# A nanobody against a DUF6876 domain-containing protein, one mutation at a time

The target is a DUF6876 domain-containing protein; the sequence shown may be one domain of it.

Target sequence: MDNMLETAQFTGSQTFTRIGFNKSIMSEGVLYVAEKMKAFWLVQDVDLYVRELAKEGKNVNFIVCHVTPDGEGATMTFEDGNDEVLKTVNVSYTDFDFSRIKGEKLTVWVQPNEFGAYTIFLPSEY

Starting nanobody sequence: QVQLQESGGGLVQPGGSLRLSCSASGSGFKFIIMGWYRQALGKQRELVANINRIGNIYYIDSVKGRFTISRDNAKNMVYLQMNSLKPEDTAVYFCNAVAPRRDDLDKPRFYWGQGTQVTVSS

Co-folded model of the target and the binder:
């Protein structure tokens, strides 16, 4: 277990980091994963697809995003808080090492923020 | 069993104020998000405001500057101060709380109160 990420240690976030050029932000735990896995692209994609769901008129008041391995790539599912899948995105290739994540599934939660954008955080950071 | 109990609704004139309160009770849960939704007659329920455990807040645009949400984590209470009320704020207001599911901590479970009527009418 010398390479496992310890995401459970993130039980709350005191600081937030901006995602790209808009006002979406990520928690300390999400930043940790993004840095360790060189996966800022994943965080940017989560923000992008939630914005697309909002433009489609979907309920984005609370989003659960699961990222799981799928061949050489990954599958990203975006659900509302009631288990309805709103979008599935297939990533054809990634070097994201799911073996470093407990259960080989990365889950992030997304909620709107006061800046008219989104906050992305780990379930443990509530 | 989780129970949400709202209070503070009522009839008020335009420009008036109301303060809604909601208590959340239940064994063993720390509620991650608490908030308020509203449902006007003939319309879908819409989010009004929420606040997470560390104090991050969201308001819909139509209530910004008029409504203030706050919470007391020790008591699992959430409050909504509604100022400068308008007829379009008339709705049933529902307290909402979110906690992790016991069987899958990666997934949320949403809890709802019974609702309290707010009517803004001259």
């Amino acid at each position: 277990m010398d390479n496992m990420l310890e995401t459970a240690q993130f039980t709350g976030s005191q600081t937030f980091t901006r995602i790209g050029f808009n006002k979406s932000i990520m928690s300390e735990g999400v930043l940790y994963v993004a840095e360790k896995m060189k996966a800022f692209w994943l965080v940017q994609d989560v923000d992008l697809y939630v914005r697309e769901l909002a433009k489609e008129g979907k309920n984005v008041n609370f989003i659960v995003c699961h990222v799981t391995p799928d061949g050489e790539g990954a599958t990203m599912t975006f659900e509302d808080g009631n288990d309805e899948v709103l979008k599935t995105v297939n990533v054809s290739y990634t070097d994201f090492d799911f073996s470093r994540i407990k259960g080989e599934k990365l889950t992030v939660w997304v909620q709107p923020n006061e800046f008219g954008a989104y906050t992305i955080f780990l379930p443990s950071e509530y | 069993q989780v129970q949400l109990q709202e209070s503070g609704g009522g009839l008020v004139q335009p420009g008036g104020s109301l303060r809604l309160s909601c208590s959340a009770s239940g064994s063993g849960f720390k509620f991650i998000i608490m908030g308020w939704y509203r449902q006007a007659l003939g319309k879908q329920r819409e989010l009004v405001a929420n606040i997470n455990r560390i104090g991050n807040i969201y308001y819909i645009d139509s209530v910004k500057g008029r409504f203030t949400i706050s919470r007391d984590n020790a008591k699992n209470m959430v409050y909504l101060q509604m100022n400068s009320l308008k007829p379009e704020d008339t709705a049933v207001y529902f307290c909402n709380a979110v906690a992790p599911r016991r069987d899958d901590l990666d997934k949320p479970r949403f809890y709802w109160g019974q609702g309290t009527q707010v009517t803004v009418s001259s």

Both chains are numbered sequentially from their first residue, so nanobody positions do not follow an antibody numbering scheme. Every structure and binding outcome described here is computed by a structure prediction model, not measured in a laboratory.

The site on the target mixes three kinds of surface. F62, V64, W109 and Y126 offer broad, largely nonpolar faces. E79 and D83 carry negative charge. P112, N113 and E114 form a more polar edge, while T11, G12, S13 and F16 lie in or beside a loop near the chain's start. In the starting model, the binder's CDR3 covers the first two: P108 packs against the target's F62, V64, G81 and W109, K107 forms salt bridges with E79 and D83, and R101 pairs with D83. CDR1 leans toward the target's W109 and Y126, and CDR2 reaches the polar edge and the early loop.

Each mutant below is compared with the incumbent, the design carried forward at that point.

## I to H at position 54

What happens when a nonpolar CDR2 side chain becomes a polar, aromatic one?

Predicted affinity is higher, and the mutant becomes the incumbent. The binder's I54 packs against the target's S13 and F16. H54 instead hydrogen-bonds through its side chain to the backbone of T11 and packs against G12. Isoleucine's side chain cannot hydrogen-bond, which probably explains part of the gain. Elsewhere, the binder's V98 now meets the target's F62, and K107 meets H66.

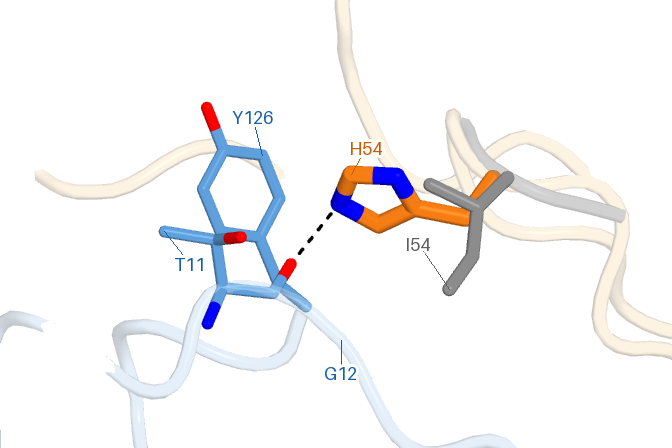
I to H at position 54, with the old side chain in gray, the new one in orange and the target's T11, G12 and Y126 in blue. Only one of the repeated predictions is pictured each time, with dashes for its possible hydrogen bonds; the discussion ignores those that don't recur across predictions.

## R to I at 53, Y to S at 58, R to L at 101

Can two CDR2 residues and one CDR3 residue all become smaller or uncharged together?

Predicted affinity is much lower, so the incumbent stays. In it, the binder's R53 packs against the target's Y126, Y58 against P112, N113 and E114, and R101 holds a salt bridge with D83. The model does not settle on a binding pose for the mutant, so no replacement contacts can be read. Losing charge and an aromatic ring may both matter, but this test cannot divide the blame.

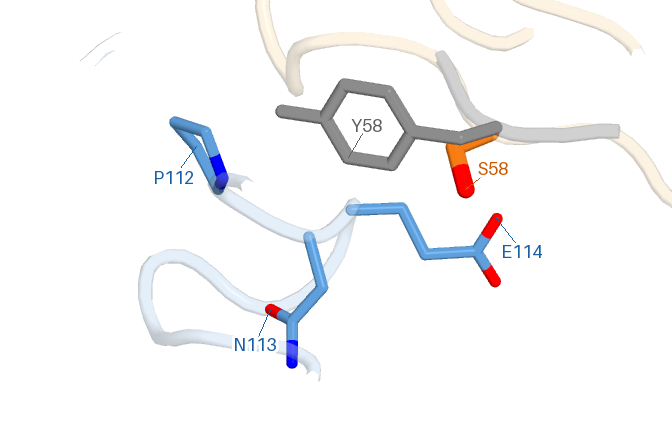
Y to S at position 58, laid onto the earlier design's pose, with the target's P112, N113 and E114.

## F to L at 31, I to R at 33, P to G at 108

What if CDR1 gains a positive charge while CDR3 loses its proline?

Predicted affinity is much lower, and the incumbent is kept. Its F31 makes a backbone hydrogen bond to the target's Y126, I33 packs against that same tyrosine, and P108 covers F62, V64, G81 and W109. With the mutant, the model reaches no dependable pose. Glycine has no side chain to cover that nonpolar patch, a plausible contributor, though the three mutations remain entangled.

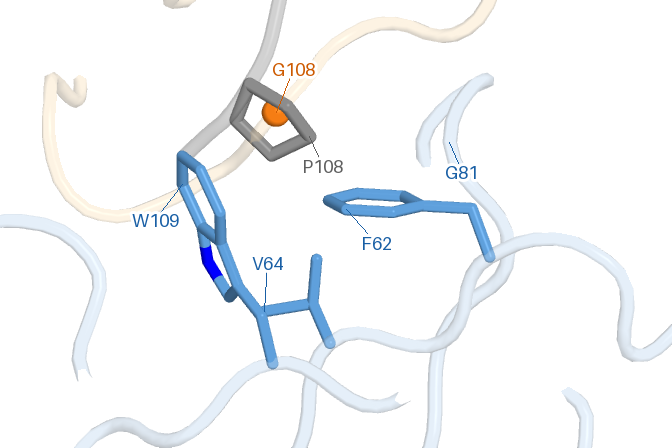
P to G at position 108, with the target's F62, V64, G81 and W109.

## R to Y at position 101

Can a large aromatic residue stand in for a CDR3 arginine?

No: predicted affinity is much lower, and the incumbent stands. The binder's R101 forms a salt bridge with the target's D83 and a side-chain hydrogen bond to the backbone of G81. Tyrosine is bulky and polar but carries no positive charge to offer D83, the likeliest reason for the drop. The mutant's own pose is too uncertain to interpret.

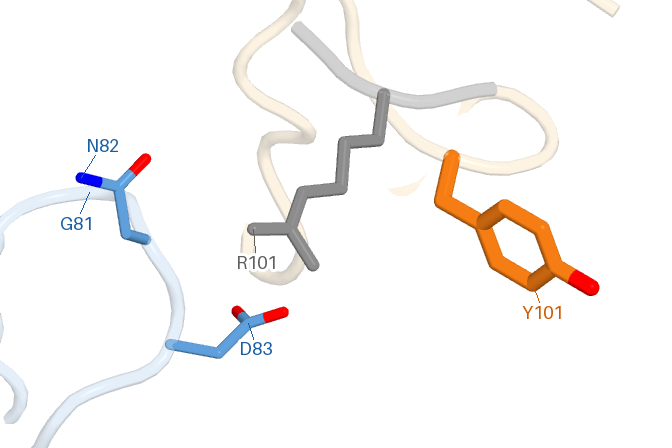
R to Y at position 101, with the target's G81, N82 and D83.

## I to L at 33, N to Y at 56, L to M at 105

What do a reshaped CDR1 side chain, a new CDR2 aromatic and a CDR3 methionine do together?

Predicted affinity is higher, and this mutant becomes the incumbent. L33 adds the target's F62 to the Y126 contact that I33 already had. N56 only grazes S13, whereas Y56 hydrogen-bonds to its backbone and packs against F16. M105 makes only slight contact with W109 and P123. H54 also gains contacts with E125 and Y126, while V98 and P100 lose theirs with F62 and Y126. Tyrosine's larger surface makes Y56 a reasonable candidate for the gain, but the mutations are not separated.

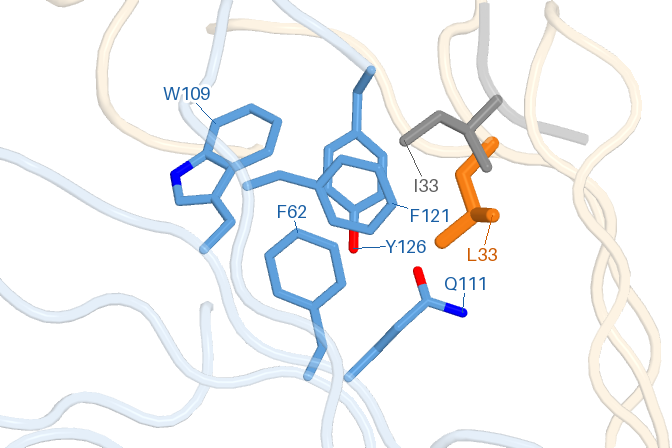
I to L at position 33, with the target's F62, W109, Q111, F121 and Y126.

## R to E at position 53

How does this part of CDR2 take a reversal of charge?

Badly: predicted affinity is much lower, and the incumbent remains. The binder's R53 hydrogen-bonds to the backbone of the target's T11 and Y126 and packs against Y126. E53 still bonds to and packs against Y126, but the whole pose shifts. L33 loses F62, and H54 loses its bond to T11. A negative charge may suit this spot poorly, though the shift makes the cause hard to pin down.

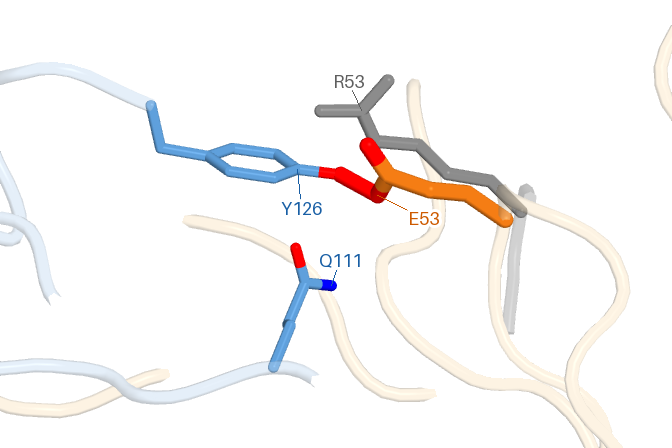
R to E at position 53, with the old binder laid onto the new pose and the target's Q111 and Y126.

## K to G at position 107

What if a charged CDR3 side chain is removed altogether?

Predicted affinity falls a long way, and the incumbent is retained. The binder's K107 forms salt bridges with the target's E79 and D83 and packs against H66. Glycine can supply none of this, so two acidic residues probably lose their partner. No trustworthy pose emerges for the mutant.

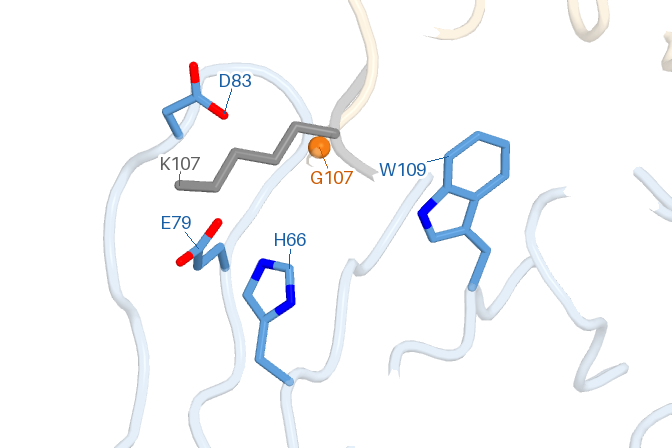
K to G at position 107, with the target's H66, E79, D83 and W109.

## I to M at position 32

Does a longer, more flexible nonpolar side chain help in CDR1?

It makes little difference: predicted affinity is about the same, and the incumbent stays. I32 packs against the target's W109 and Y126, while M32 only brushes Y126. Other contacts change places. The binder's F31 and P100 gain Y126 and Y56 gains Q14, but L33 loses F62, L47 loses N61 and H54 loses G12. These gains and losses may roughly offset one another.

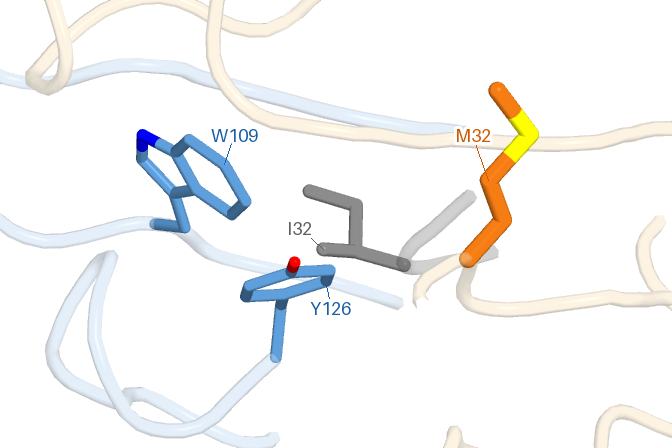
I to M at position 32, with the target's W109 and Y126.

## F to Y at 31, L to I at 33, K to R at 107

Can three conservative swaps, two in CDR1 and one in CDR3, improve the fit?

Predicted affinity is lower, so the incumbent is unchanged. Y31 gains a backbone hydrogen bond to the target's Y126 and packs against it. I33 keeps Y126 but loses F62. R107 preserves both salt bridges, with E79 and D83, but not the packing against H66. H54 also loses its contacts with E125 and Y126. The losses may outweigh the gains, but no single mutation can be held responsible.

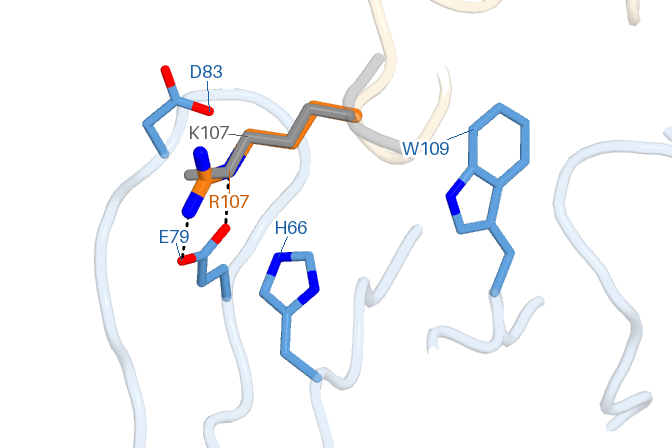
K to R at position 107, with the target's H66, E79, D83 and W109.

## H to I at position 54

What if the CDR2 histidine returns to the starting isoleucine, now among different neighbors?

Predicted affinity is much lower, and the incumbent holds. H54 hydrogen-bonds through its side chain to the backbone of the target's T11, E125 and Y126, and packs against G12 and Y126. I54 keeps only G12. As in the first mutant, the likely difference is polarity: isoleucine cannot make those bonds.

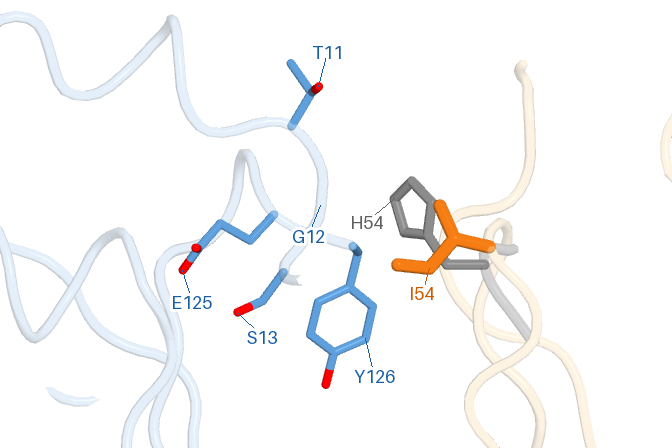
H to I at position 54, with the target's T11, G12, S13, E125 and Y126.

## R to G at position 53

If glutamate is a poor choice here, does having no side chain fare as badly?

It does not. Predicted affinity is about the same, and the incumbent stays. G53 gives up the arginine's hydrogen bonds to the backbone of the target's T11 and Y126, keeping only a light touch on Y126. Nearby, the binder's N52 gains Y126 and L33 gains Q111, which may compensate. The arginine therefore looks dispensable, and the glutamate's trouble probably comes from what it adds rather than what it removes.

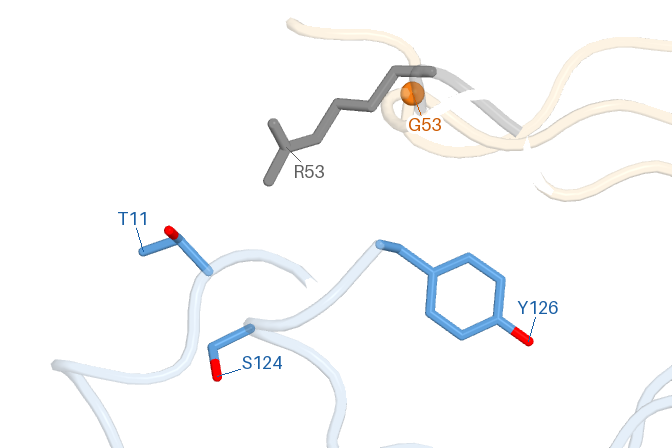
R to G at position 53, with the target's T11, S124 and Y126.

## R to L at position 101

Is a nonpolar side chain any better than tyrosine at this CDR3 position?

Predicted affinity is again much lower, and the incumbent is kept. R101 pairs with the target's D83, and leucine has no charge with which to do so. The mutant's pose cannot be read with confidence. This mutation also appeared in the earlier trio with positions 53 and 58, and it now proves damaging by itself in the model.

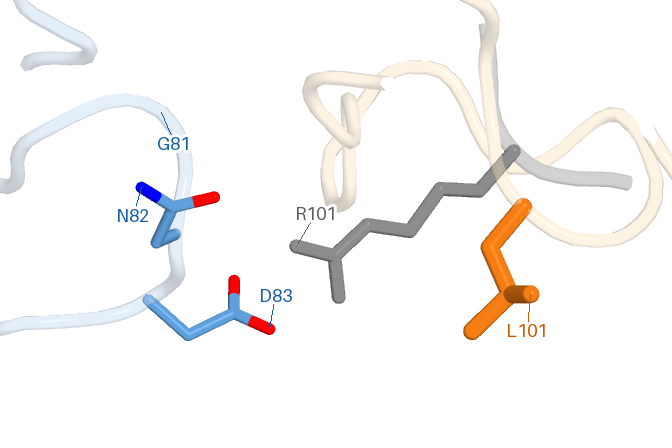
R to L at position 101, with the target's G81, N82 and D83.

## Y to E at position 58

What if the CDR2 tyrosine facing the polar edge becomes an acid?

Predicted affinity drops sharply, leaving the incumbent in place. Y58 packs against the target's P112 and N113. Glutamate lacks the aromatic ring and brings a negative charge close to the target's own E114, a likely mismatch. The model offers no firm pose for the mutant.

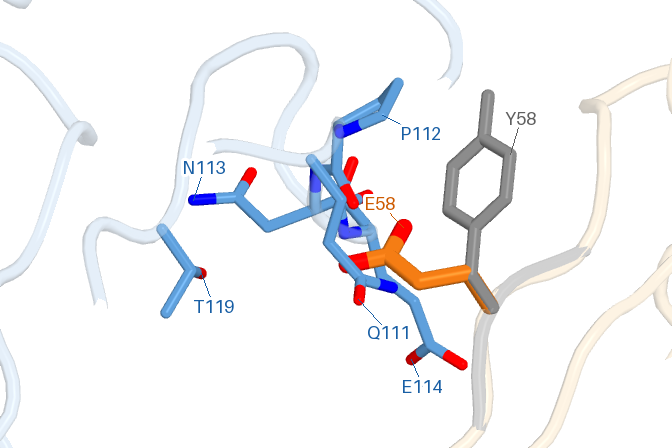
Y to E at position 58, laid onto the earlier design's pose, with the target's Q111, P112, N113, E114 and T119.

## R to M at 53, K to Q at 107, F to Y at 110

Can two charges be neutralized while a CDR3 phenylalanine gains a hydroxyl?

Predicted affinity is much lower, and the incumbent persists. K107 contributes salt bridges with the target's E79 and D83, F110 packs against F62 and G81, and R53 contacts T11 and Y126. The mutant has no reliable pose. Glutamine's lack of charge is a natural suspect, given the result with glycine at 107, but the trio does not isolate it.

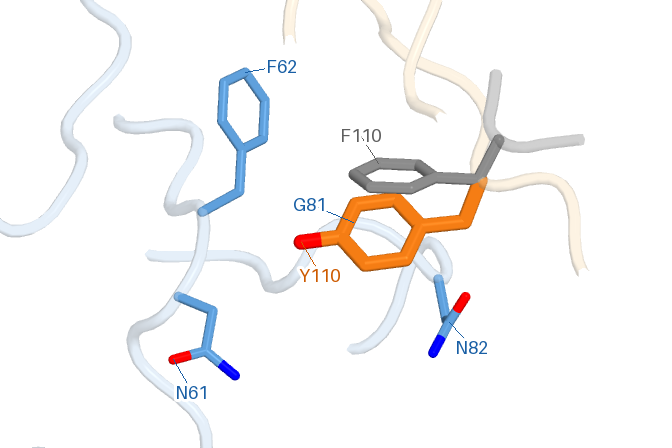
F to Y at position 110, with the target's N61, F62, G81 and N82.

## I to V at position 32

What does trimming this CDR1 side chain slightly do?

Predicted affinity is much higher, and the mutant becomes the incumbent. Yet V32 packs against the same target residues as I32, W109 and Y126. The one new contact is elsewhere, between the binder's Y56 and the target's T119. Valine's smaller size may ease the fit, but the contacts do not account for so large a change.

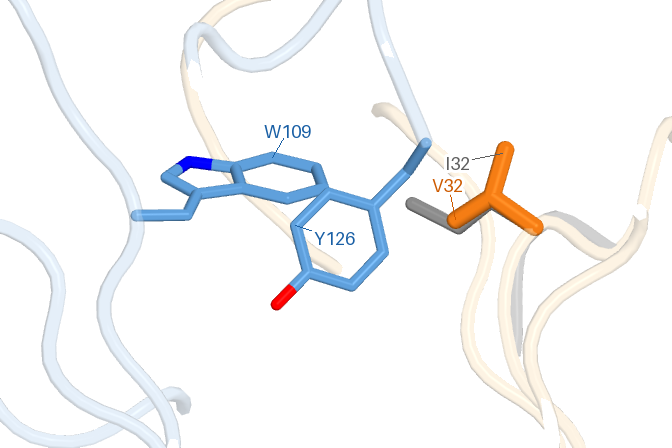
I to V at position 32, with the target's W109 and Y126.

## D to Y at position 106

Can an aromatic residue replace a CDR3 aspartate?

Predicted affinity is lower, and the incumbent stays. D106 hydrogen-bonds to the target's T107 and packs against it, while its backbone bonds to W109. Y106 keeps the backbone bond and the packing and adds P123, but loses the bond to T107. That lost polar contact is the likeliest cost.

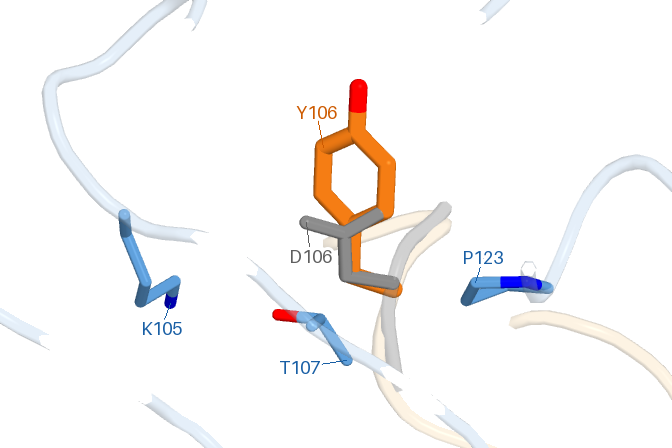
D to Y at position 106, with the target's K105, T107 and P123.

## N to Q at position 52

Does a slightly longer side chain with the same chemistry pass unnoticed in CDR2?

Far from it: predicted affinity is much lower, and the incumbent remains. N52 itself only skims the target's F121 and Y126, and Q52 touches Q111 and F121 just as lightly. The larger changes are around it. The binder's N50 loses its hydrogen bond to Q111, R53 loses one to Y126, and L33 exchanges Y126 for Q111. The extra length may disturb these neighbors, though that is only an inference.

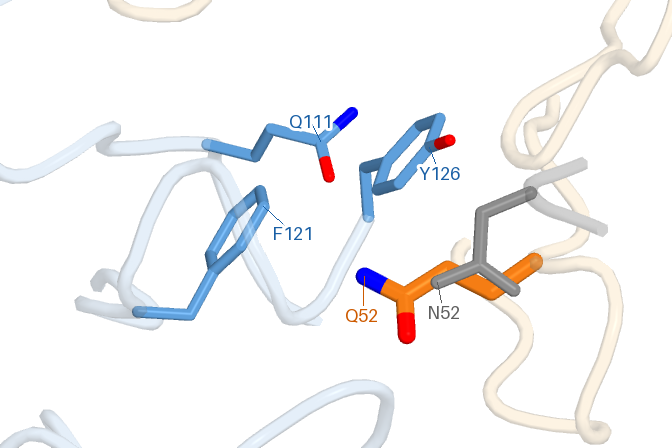
N to Q at position 52, with the target's Q111, F121 and Y126.

## G to D at position 28

What does a negative charge do at the start of CDR1?

Very little: predicted affinity is about the same, and the incumbent is unchanged. Neither G28 nor D28 makes a steady contact with the target, which fits the flat result.

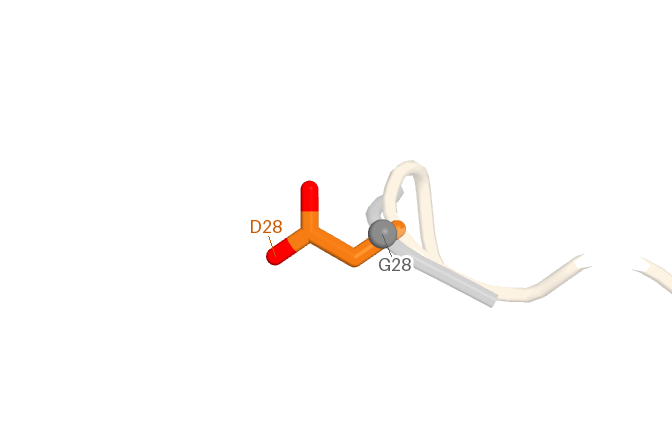
G to D at position 28, where no target residue is close enough to be drawn.

## The resulting design

The best design overall is the I to V mutant at position 32, which also carries H54, L33, Y56 and M105 from earlier steps. Its predicted affinity is much higher than the starting design's, and its modelled interface is confident.

Final nanobody sequence: QVQLQESGGGLVQPGGSLRLSCSASGSGFKFVLMGWYRQALGKQRELVANINRHGYIYYIDSVKGRFTISRDNAKNMVYLQMNSLKPEDTAVYFCNAVAPRRDDMDKPRFYWGQGTQVTVSS

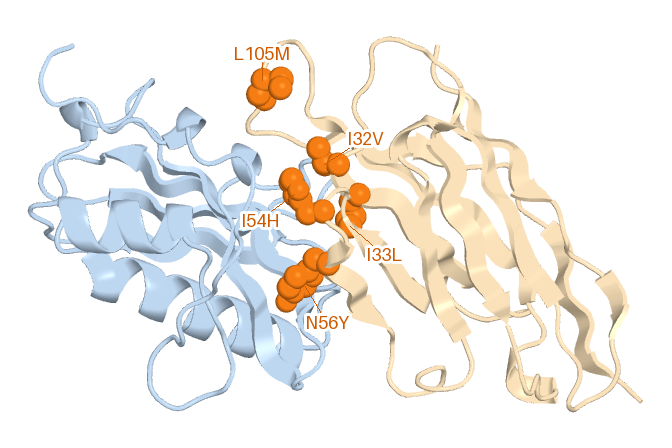
The whole final complex, with the target in pale blue, the binder in pale orange and the side chains that differ from the start as orange spheres.

## What this target wants from a binder

The predictions favor positive charge in CDR3 facing the target's E79 and D83. At 101, arginine should stay, since tyrosine and leucine each fail alone. At 107, lysine is favored over glycine; arginine and glutamine appear only in losing combinations, so their own effects are open. Aspartate at 106 is preferred to tyrosine, probably for its bond to T107.

In CDR2, position 54 wants a side chain that can hydrogen-bond to the target's backbone, and histidine beats isoleucine in both directions. Position 58 favors tyrosine over glutamate, while serine is untested alone. Position 52 favors asparagine over the longer glutamine. Position 53 tolerates glycine but not glutamate, so an acid is the thing to avoid there. Tyrosine at 56 makes good modelled contacts, but its benefit is not separated from that of L33 and M105.

In CDR1, position 32 favors valine over isoleucine, with methionine no better than isoleucine, for reasons the contacts leave unclear. Leucine at 33 suits the nonpolar surface of F62 and Y126, but it too was tested only in company. P108 and F110 cover the target's nonpolar patch and are sensible to keep, although no mutation tests either alone. Position 28 sits away from the target and has little influence on the prediction.